Researcher: The target is a bacterial HicB family antitoxin from a type II toxin-antitoxin system, and the binder is an antibody Fv.

Target: MLEYKGYVGEVVYDDEAEVFHARVINSGPYPIANAEATDVEGIKREFRISIDVYLEGCAELGIAPIAPSAIPRETEVS

Starting design: VH: QITLKESGPTLVKPTQTLTLTCTVSGFSYNGADDHWIRQPPGKALEWLGVIYYLRGTTYNAAFMSRLTITKDNSKNQVVLTMNNMDPVDTATYYCARTFQGPLFIGYWGQGTLVTVSS VL: DIQMTQSPSSLSASVGDRVTITCKASQDISIFLAWYQQKPGKAPKLLIYDATSRVTGVPDRFSGSGYGTDFTFTISSLQPEDIATYFCQQILSTPVTFGQGTKLEIK

Backbone model:
């Protein structure tokens, strides 16, 4: 698990493609970022960059970014 | 300051294949989905398809038999290939970029007019 | 597929008028609707997302409302620079679909 600016990334290694994949899992109904890299330092770097690009894009466009998930306690809506 | 710019031919003859390239500048990041959208003169926008960051493509069914979208993340380029062009395909072609989740489109290219004429 | 039906197709109004444009979805799309402004020869510009959320920097006279299938875009006091075509788009799912647009002119 990776963490950056409150966003949590789940990392999976695809052995056939020999790549790491990371996706944000705590940004509500949809991930705000995904990353892929061929080594551990690469996936850490790409994960941070993915989130920074998302946040910069939101600021540039004037859109409120989806905050990293509060812990869901009650009802989830799809 | 992401910018998108479409490039390619502006005149195509009927039956020819159109190839357009969208170059994304400002970030070298490749964590977004890229779309092609067209607008015939004086008419509504028509979505052609999307190429996902980590996944293949989804195409508009009306065009999927002659449409291919590919990307080269190392060059920050997204390429539209559309076979068997017809005069009704005359339109301004836009590339566009979205984040994941809802499909609102914050980044549009300037558009390029492609005329299909004998 | 989700069809978007927009009305009217064209509209002429005076500076200072309240302008209303509607969009109807063929099925429930919750809040997942966007509104765009397109000036002649230019790409569309996103004004409103998630039915009611105004992009930062978009003037307060632009607003959106609605839920489910019926959506409204309003310019509270029309300005000369608002001459454009306005489009809705459902932002719920692919295939992405747009309303046919409303061409707005000043009398």
């Amino acid at each position: 698990m990776l963490e950056y600016k409150g966003y949590v990334g789940e990392v999976v290694y695809d052995d056939e493609a020999e790549v790491f994949h990371a996706r944000v899992i705590n940004s509500g109904p949809y991930p705000i970022a995904n990353a892929e890299a061929t080594d551990v330092e690469g996936i850490k770097r790409e994960f941070r960059i993915s989130i920074d690009v998302y946040l910069e894009g939101c600021a540039e466009l004037g859109i409120a970014p989806i905050a990293p998930s509060a812990i869901p306690r009650e009802t989830e809506v799809s | 300051q992401i910018t998108l710019k479409e490039s390619g031919p502006t005149l195509v003859k009927p039956t020819q294949t159109l190839t357009l390239t969208c170059t994304v500048s400002g970030f070298s990041y490749n964590g977004a989905d890229d779309h092609w959208i067209r607008q015939p003169p004086g008419k509504a926008l028509e979505w052609l398809g999307v190429i996902y960051y980590l996944r293949g493509t989804t195409y508009n069914a009306a065009f999927m038999s002659r449409l291919t979208i590919t990307k080269d993340n190392s060059k920050n380029q997204v390429v539209l290939t559309m076979n068997n062009m017809d005069p009704v395909d005359t339109a301004t072609y836009y590339c566009a970029r979205t984040f994941q989740g809802p499909l609102f489109i914050g980044y549009w290219g300037q558009g390029t007019l492609v005329t299909v004429s004998s | 597929d989700i069809q978007m039906t927009q009305s009217p197709s064209s509209l002429s109004a005076s500076v200072g008028d309240r302008v209303t444009i509607t969009c109807k979805a063929s099925q429930d799309i919750s809040i997942f609707l966007a509104w765009y402004q397109q000036k002649p020869g230019k790409a569309p510009k996103l004004l409103i997302y998630d039915a009611t959320s105004r992009v930062t920097g978009v003037p307060d006279r632009f607003s959106g409302s609605g839920y489910g299938t019926d959506f409204t875009f309003t310019i509270s006091s029309l300005q000369p620079e608002d001459i454009a075509t306005y489009f809705c788009q459902q932002i719920l799912s692919t295939p992405v679909t747009f309303g046919q647009g409303t061409k707005l002119e000043i009398k």

Where do they meet?

Modeller: The site spans the target's Glu46–Leu61 helix, loops around Tyr30 and Ile63, and a strand at Ala35 and Glu36. Numbering is sequential along each chain, and residues without a chain label are the target's. All structures and binding outcomes here are computed, not measured.

Researcher: Heavy-chain Gly31 has no stable contact. Can I order G31H without worrying about losing binding?

Modeller: Yes, predicted binding improves greatly, making this the working design. The histidine hydrogen-bonds to Glu46 and rests against Ile49, Ser50 and Val53, probably filling vacant space between CDR-H1 and the helix.

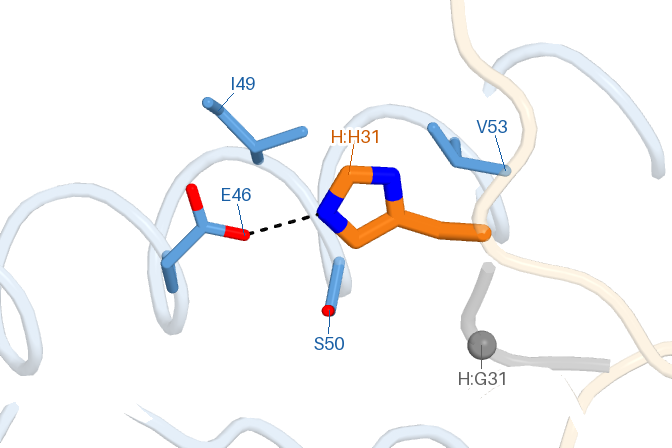
Heavy-chain G31H, old residue gray and new orange, with target Glu46, Ile49, Ser50 and Val53 in blue. In every panel, a dashed line is a polar contact in that particular model; only those that persist from model to model count as bonds in the text.

Researcher: Heavy-chain Phe99 contacts Tyr54, Gly57, Cys58 and Leu61, heavy-chain Gly106 grazes Leu61, and heavy-chain Tyr107 hydrogen-bonds to Glu60. Any benefit from F99M, G106R and Y107H?

Modeller: None, they are a large predicted liability. Methionine loses Leu61, which arginine and histidine only skim, and the Glu60 bond disappears. Together they seem to loosen CDR-H3's hold on the helix.

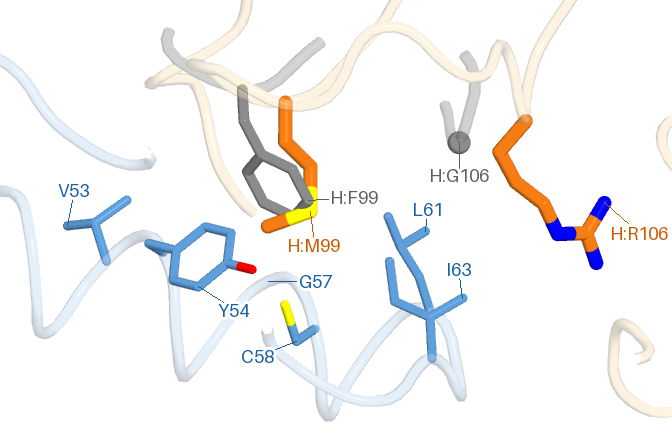
Heavy-chain F99M and G106R near target Tyr54, Cys58 and Leu61.

Researcher: Heavy-chain Pro102 touches Tyr30, light-chain Phe32 touches Pro29 and Tyr30, and light-chain Val55 touches Gly62. Do P102V, F32M and V55Y favour or disfavour binding?

Modeller: They strongly disfavour predicted binding. The complex cannot be placed reliably, so contacts offer no explanation.

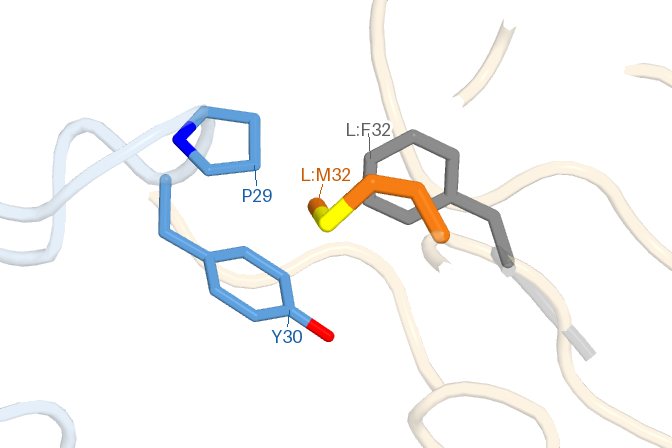
Light-chain F32M beside target Pro29 and Tyr30.

Researcher: Can I safely order heavy-chain F99M and P102R with light-chain D50W? The phenylalanine lies against the helix, while the proline touches Tyr30 and the aspartate hydrogen-bonds to it.

Modeller: No, predicted binding drops sharply. Arginine bonds to Tyr54 and tryptophan meets Tyr30 and Ile66, but the Tyr30 bond goes and methionine misses Gly57 and Leu61. The losses apparently outweigh the gains.

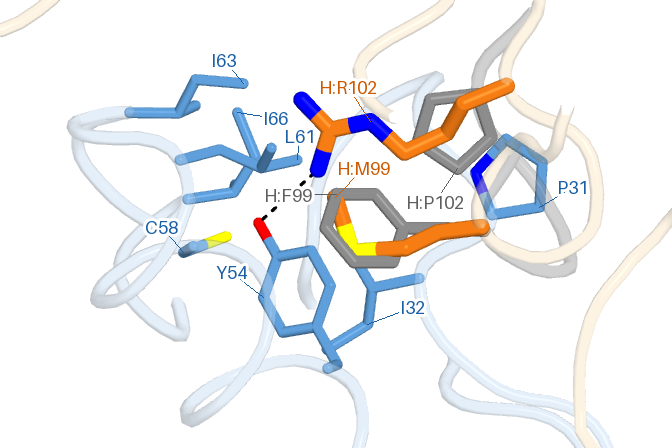
Heavy-chain F99M and P102R near target Tyr54, Cys58 and Leu61.

Researcher: Heavy-chain Ala32 has no regular partner, and heavy-chain Pro102 meets Tyr30. Any benefit from A32Y with P102D?

Modeller: No predicted benefit or harm, so neither is kept. Tyrosine reaches Val53, aspartate only brushes Tyr30 and Tyr54, and light-chain Asp50 loses its Tyr30 bond. These effects may cancel.

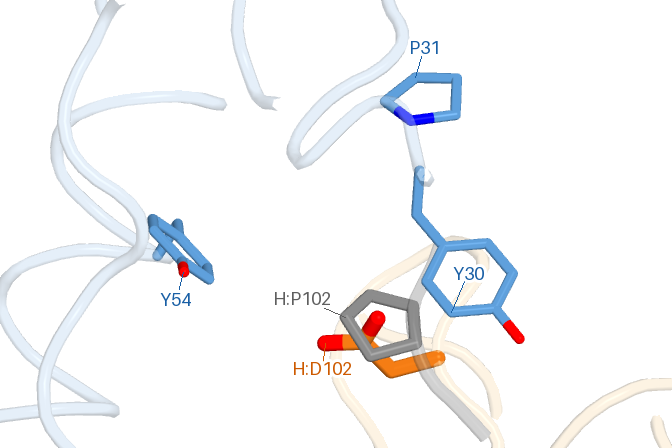
Heavy-chain P102D with target Tyr30, Pro31 and Tyr54.

Researcher: Heavy-chain His31 bonds to Glu46 and covers Ile49, Ser50 and Val53. Does H31S favour or disfavour binding?

Modeller: It strongly disfavours modelled binding. Serine retains only Val53, and is probably too short to span this stretch of helix.

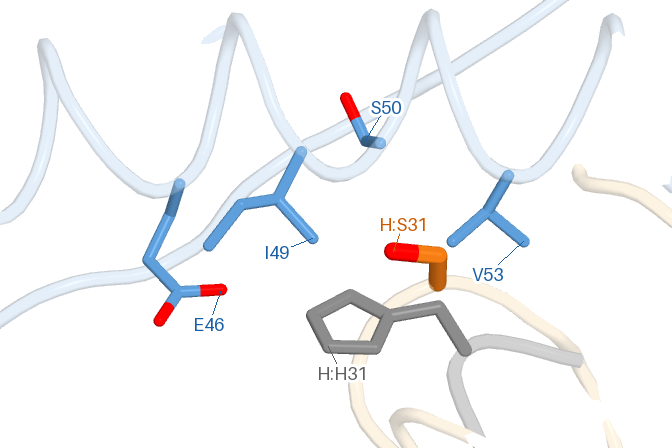
Heavy-chain H31S with target Glu46, Ile49, Ser50 and Val53.

Researcher: Heavy-chain Gln100 hydrogen-bonds to Ser50 and the Asn34 backbone. Can I order Q100L without losing binding?

Modeller: No, binding is expected to drop. Leucine merely grazes Asn34 and cannot replace the amide's hydrogen bonds, which likely explains the decline.

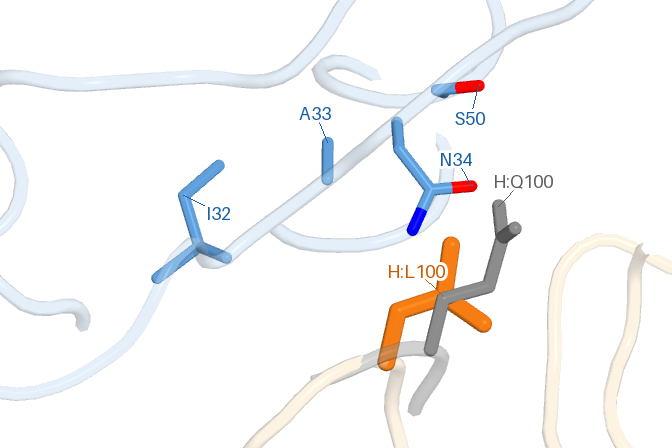
Heavy-chain Q100L near target Asn34 and Ser50.

Researcher: Any benefit from heavy-chain A32Y with light-chain T56E? The alanine lacks a partner, while the threonine bonds to Gly62 through both backbone and side chain.

Modeller: Yes, a predicted benefit, and both join the working design. Tyrosine meets Val53, and glutamate keeps the backbone bond to Gly62, though the heavy-chain N-terminus loses its Glu60 bonds. Covering hydrophobic Val53 may help, but neither change is isolated.

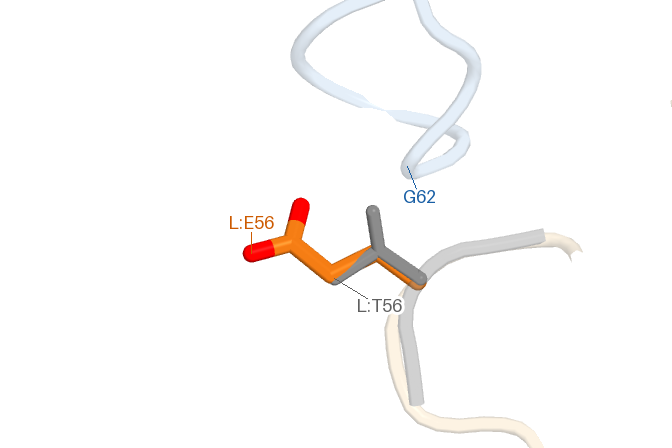
Light-chain T56E beside target Gly62.

Researcher: Heavy-chain Tyr29 touches Ile49 and Val53, heavy-chain Phe99 the helix's far end, and heavy-chain Pro102 the Tyr30 loop. Do Y29H, F99L and P102H favour or disfavour binding?

Modeller: They favour predicted binding, and all are carried forward. The first two preserve their contacts, while heavy-chain His102 touches Tyr30, Tyr54 and Ile66 and hydrogen-bonds to Tyr54. The N-terminal Glu60 bonds also return. Bridging loops and helix plausibly helps, though the credit belongs to the set.

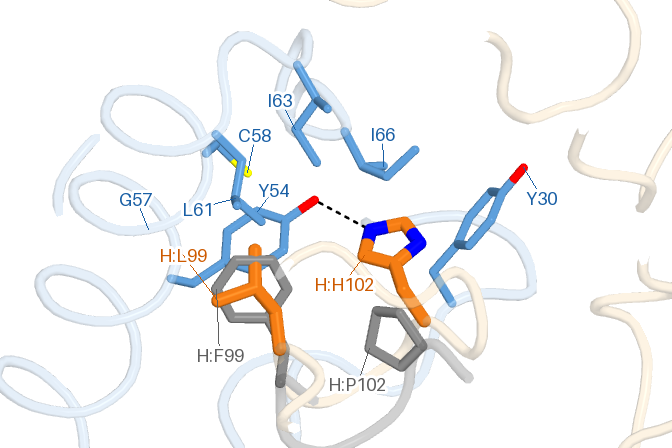
Heavy-chain F99L and P102H among target Tyr30, Tyr54, Leu61 and Ile66.

Researcher: Heavy-chain Thr58 has no lasting contact, heavy-chain Gln100 bonds to Asn34, and heavy-chain Gly101 skims the Tyr30 loop. Can I safely order T58D, Q100G and G101N?

Modeller: No, computed binding falls. Aspartate finds no partner, and the new glycine makes only glancing contact. Asparagine bonds to Asn34 and the Pro31 backbone, apparently without making up for the glutamine.

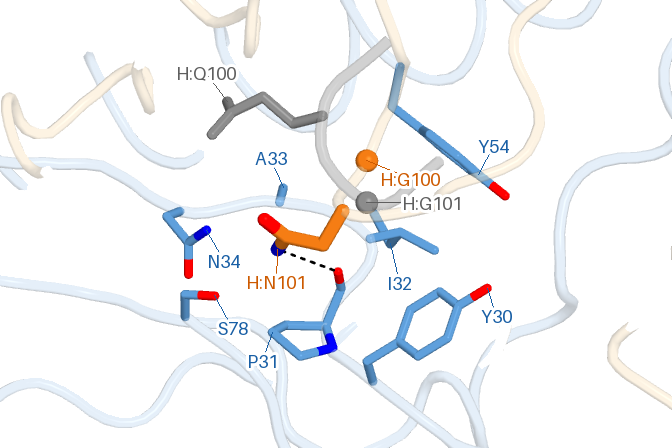
Heavy-chain Q100G and G101N near target Pro31, Ile32 and Asn34.

Researcher: Heavy-chain Tyr53 and Tyr107 hydrogen-bond to Glu46 and Glu60, respectively. Any benefit from Y53L with Y107F?

Modeller: None, the predicted penalty is large. Leucine loses steady contact, while phenylalanine still lies against Glu60 and Leu61 without the bond. That suggests one or both hydroxyls matter for engaging these carboxylates.

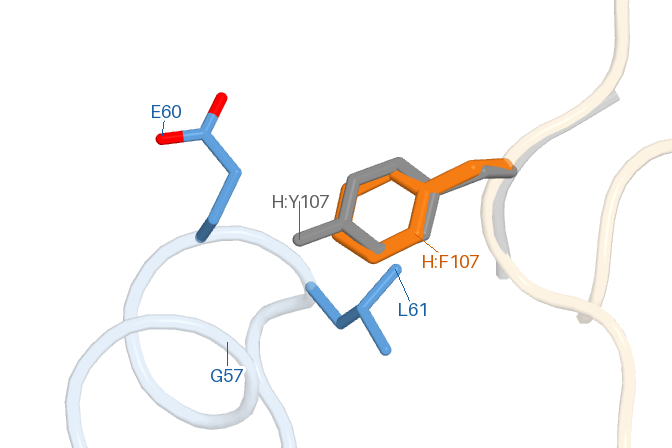
Heavy-chain Y107F with target Gly57, Glu60 and Leu61.

Researcher: Heavy-chain Gln100 touches Ile32 and bonds to Asn34's backbone and side chain. Does Q100H favour or disfavour binding?

Modeller: It strongly disfavours predicted binding. Histidine sits against Ala33 and Asn34 without hydrogen-bonding. Polarity alone seems insufficient without glutamine's flexible reach.

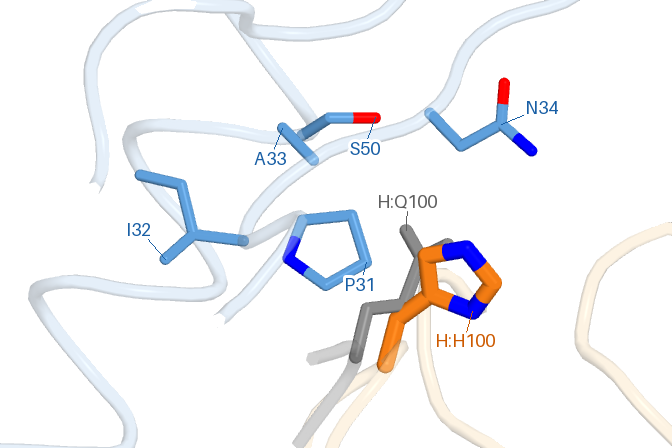
Heavy-chain Q100H beside target Ile32, Ala33 and Asn34.

Researcher: Heavy-chain Gly101 brushes Tyr30, Pro31 and Ile32. Can I order G101N alone without losing binding?

Modeller: Yes, predicted binding holds steady, though the change is not kept. Asparagine bonds to the Pro31 backbone, perhaps offset by heavy-chain Leu99 losing Cys58 and Leu61. This points to its companions as the trouble in the earlier variant.

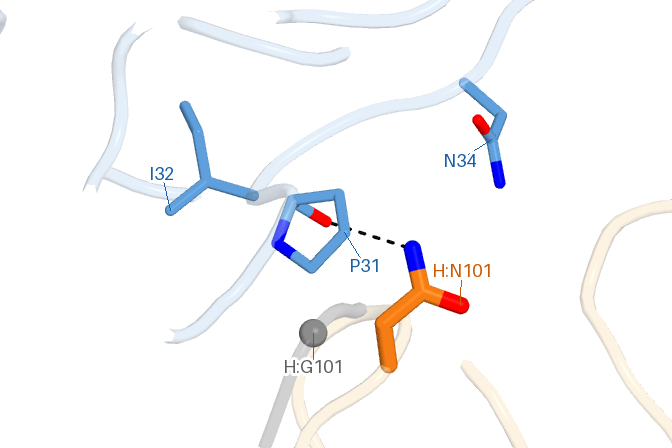
Heavy-chain G101N with target Pro31, Ile32 and Asn34.

Researcher: Any benefit from heavy-chain Y53W and Y107A with light-chain Y49F? These tyrosines bond to Glu46, Glu60 and the Ala64 backbone, respectively.

Modeller: None, they are a major predicted liability. Tryptophan has no stable partner, alanine scarcely reaches Leu61, and phenylalanine keeps only a contact with Ile63. The pose shifts, possibly because those bonds helped position the antibody.

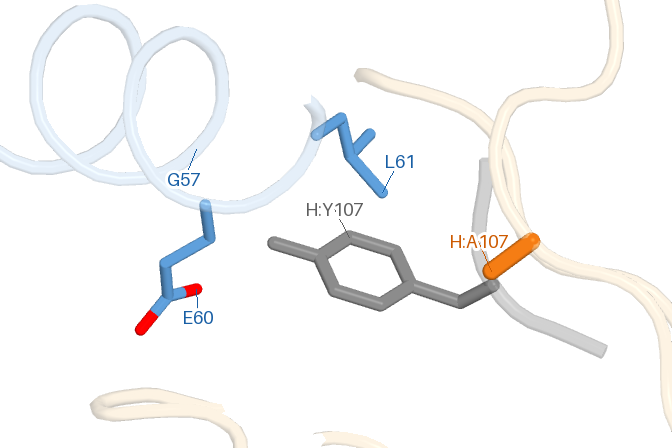
Heavy-chain Y107A near target Gly57, Glu60 and Leu61.

Researcher: Heavy-chain Leu54 lies across Asn34, Ala35 and Glu36. Does L54H favour or disfavour binding?

Modeller: It disfavours modelled binding. Histidine only skims Glu36, and heavy-chain Tyr53 loses its Glu46 bond. An aliphatic side chain probably seats CDR-H2 better on this strand.

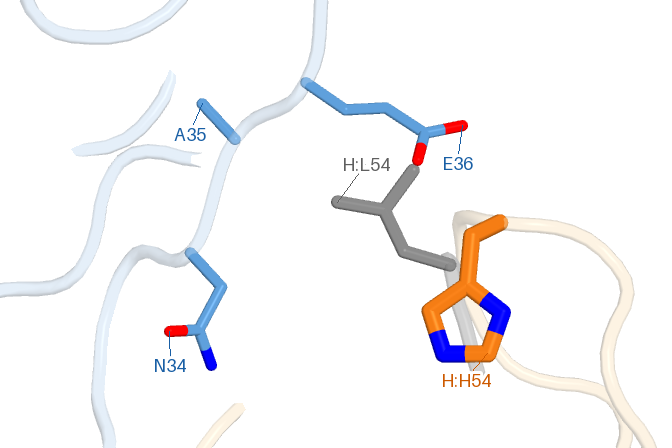
Heavy-chain L54H beside target Asn34, Ala35 and Glu36.

Researcher: Can I safely order heavy-chain L54V, F104I and G106P? The leucine covers that strand, the phenylalanine contacts Ile63, and the glycine grazes Leu61.

Modeller: No, predicted binding falls steeply. Valine keeps the strand contacts and proline meets Leu61, but isoleucine loses Ile63 and the N-terminal Glu60 bonds go. The missing ring or proline's backbone constraint could be responsible.

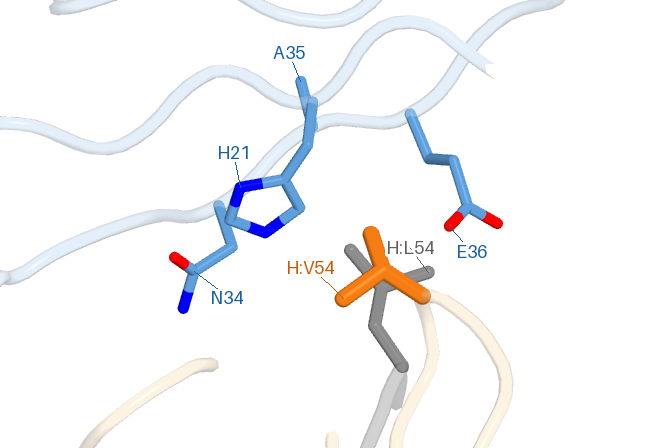
Heavy-chain L54V with target Asn34, Ala35 and Glu36.

Researcher: Which design is best overall?

Modeller: The one with heavy-chain Y29H, G31H, A32Y, F99L and P102H plus light-chain T56E. It is predicted to bind far better than the start, with a confidently modelled interface.

Final design: VH: QITLKESGPTLVKPTQTLTLTCTVSGFSHNHYDDHWIRQPPGKALEWLGVIYYLRGTTYNAAFMSRLTITKDNSKNQVVLTMNNMDPVDTATYYCARTLQGHLFIGYWGQGTLVTVSS VL: DIQMTQSPSSLSASVGDRVTITCKASQDISIFLAWYQQKPGKAPKLLIYDATSRVEGVPDRFSGSGYGTDFTFTISSLQPEDIATYFCQQILSTPVTFGQGTKLEIK

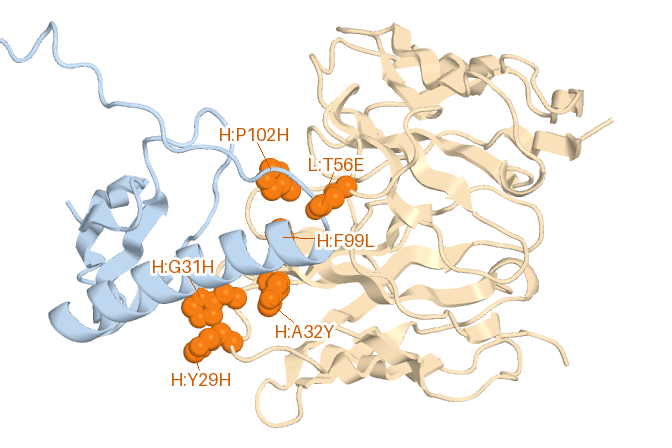
The final complex, target pale blue and binder pale orange, with side chains differing from the start as orange spheres.

Researcher: What does this target want from a binder?

Modeller: The predictions most clearly favour three heavy-chain residues: histidine at 31 to span the helix and reach Glu46, glutamine at 100 to hydrogen-bond with Asn34, and aliphatic leucine at 54 against the strand.

Combined changes give less direct support to heavy-chain tyrosines at 53 and 107 facing the glutamates, tyrosine at 32 and leucine at 99 on the helix, histidine at 102 by Tyr54, and phenylalanine at 104 on Ile63. The light chain adds contacts with the flanking loops.

Avoid shrinking heavy-chain His31, replacing heavy-chain Gln100 or removing the tyrosine hydroxyls that meet the glutamates. A new contact may bring no predicted gain when it costs established ones.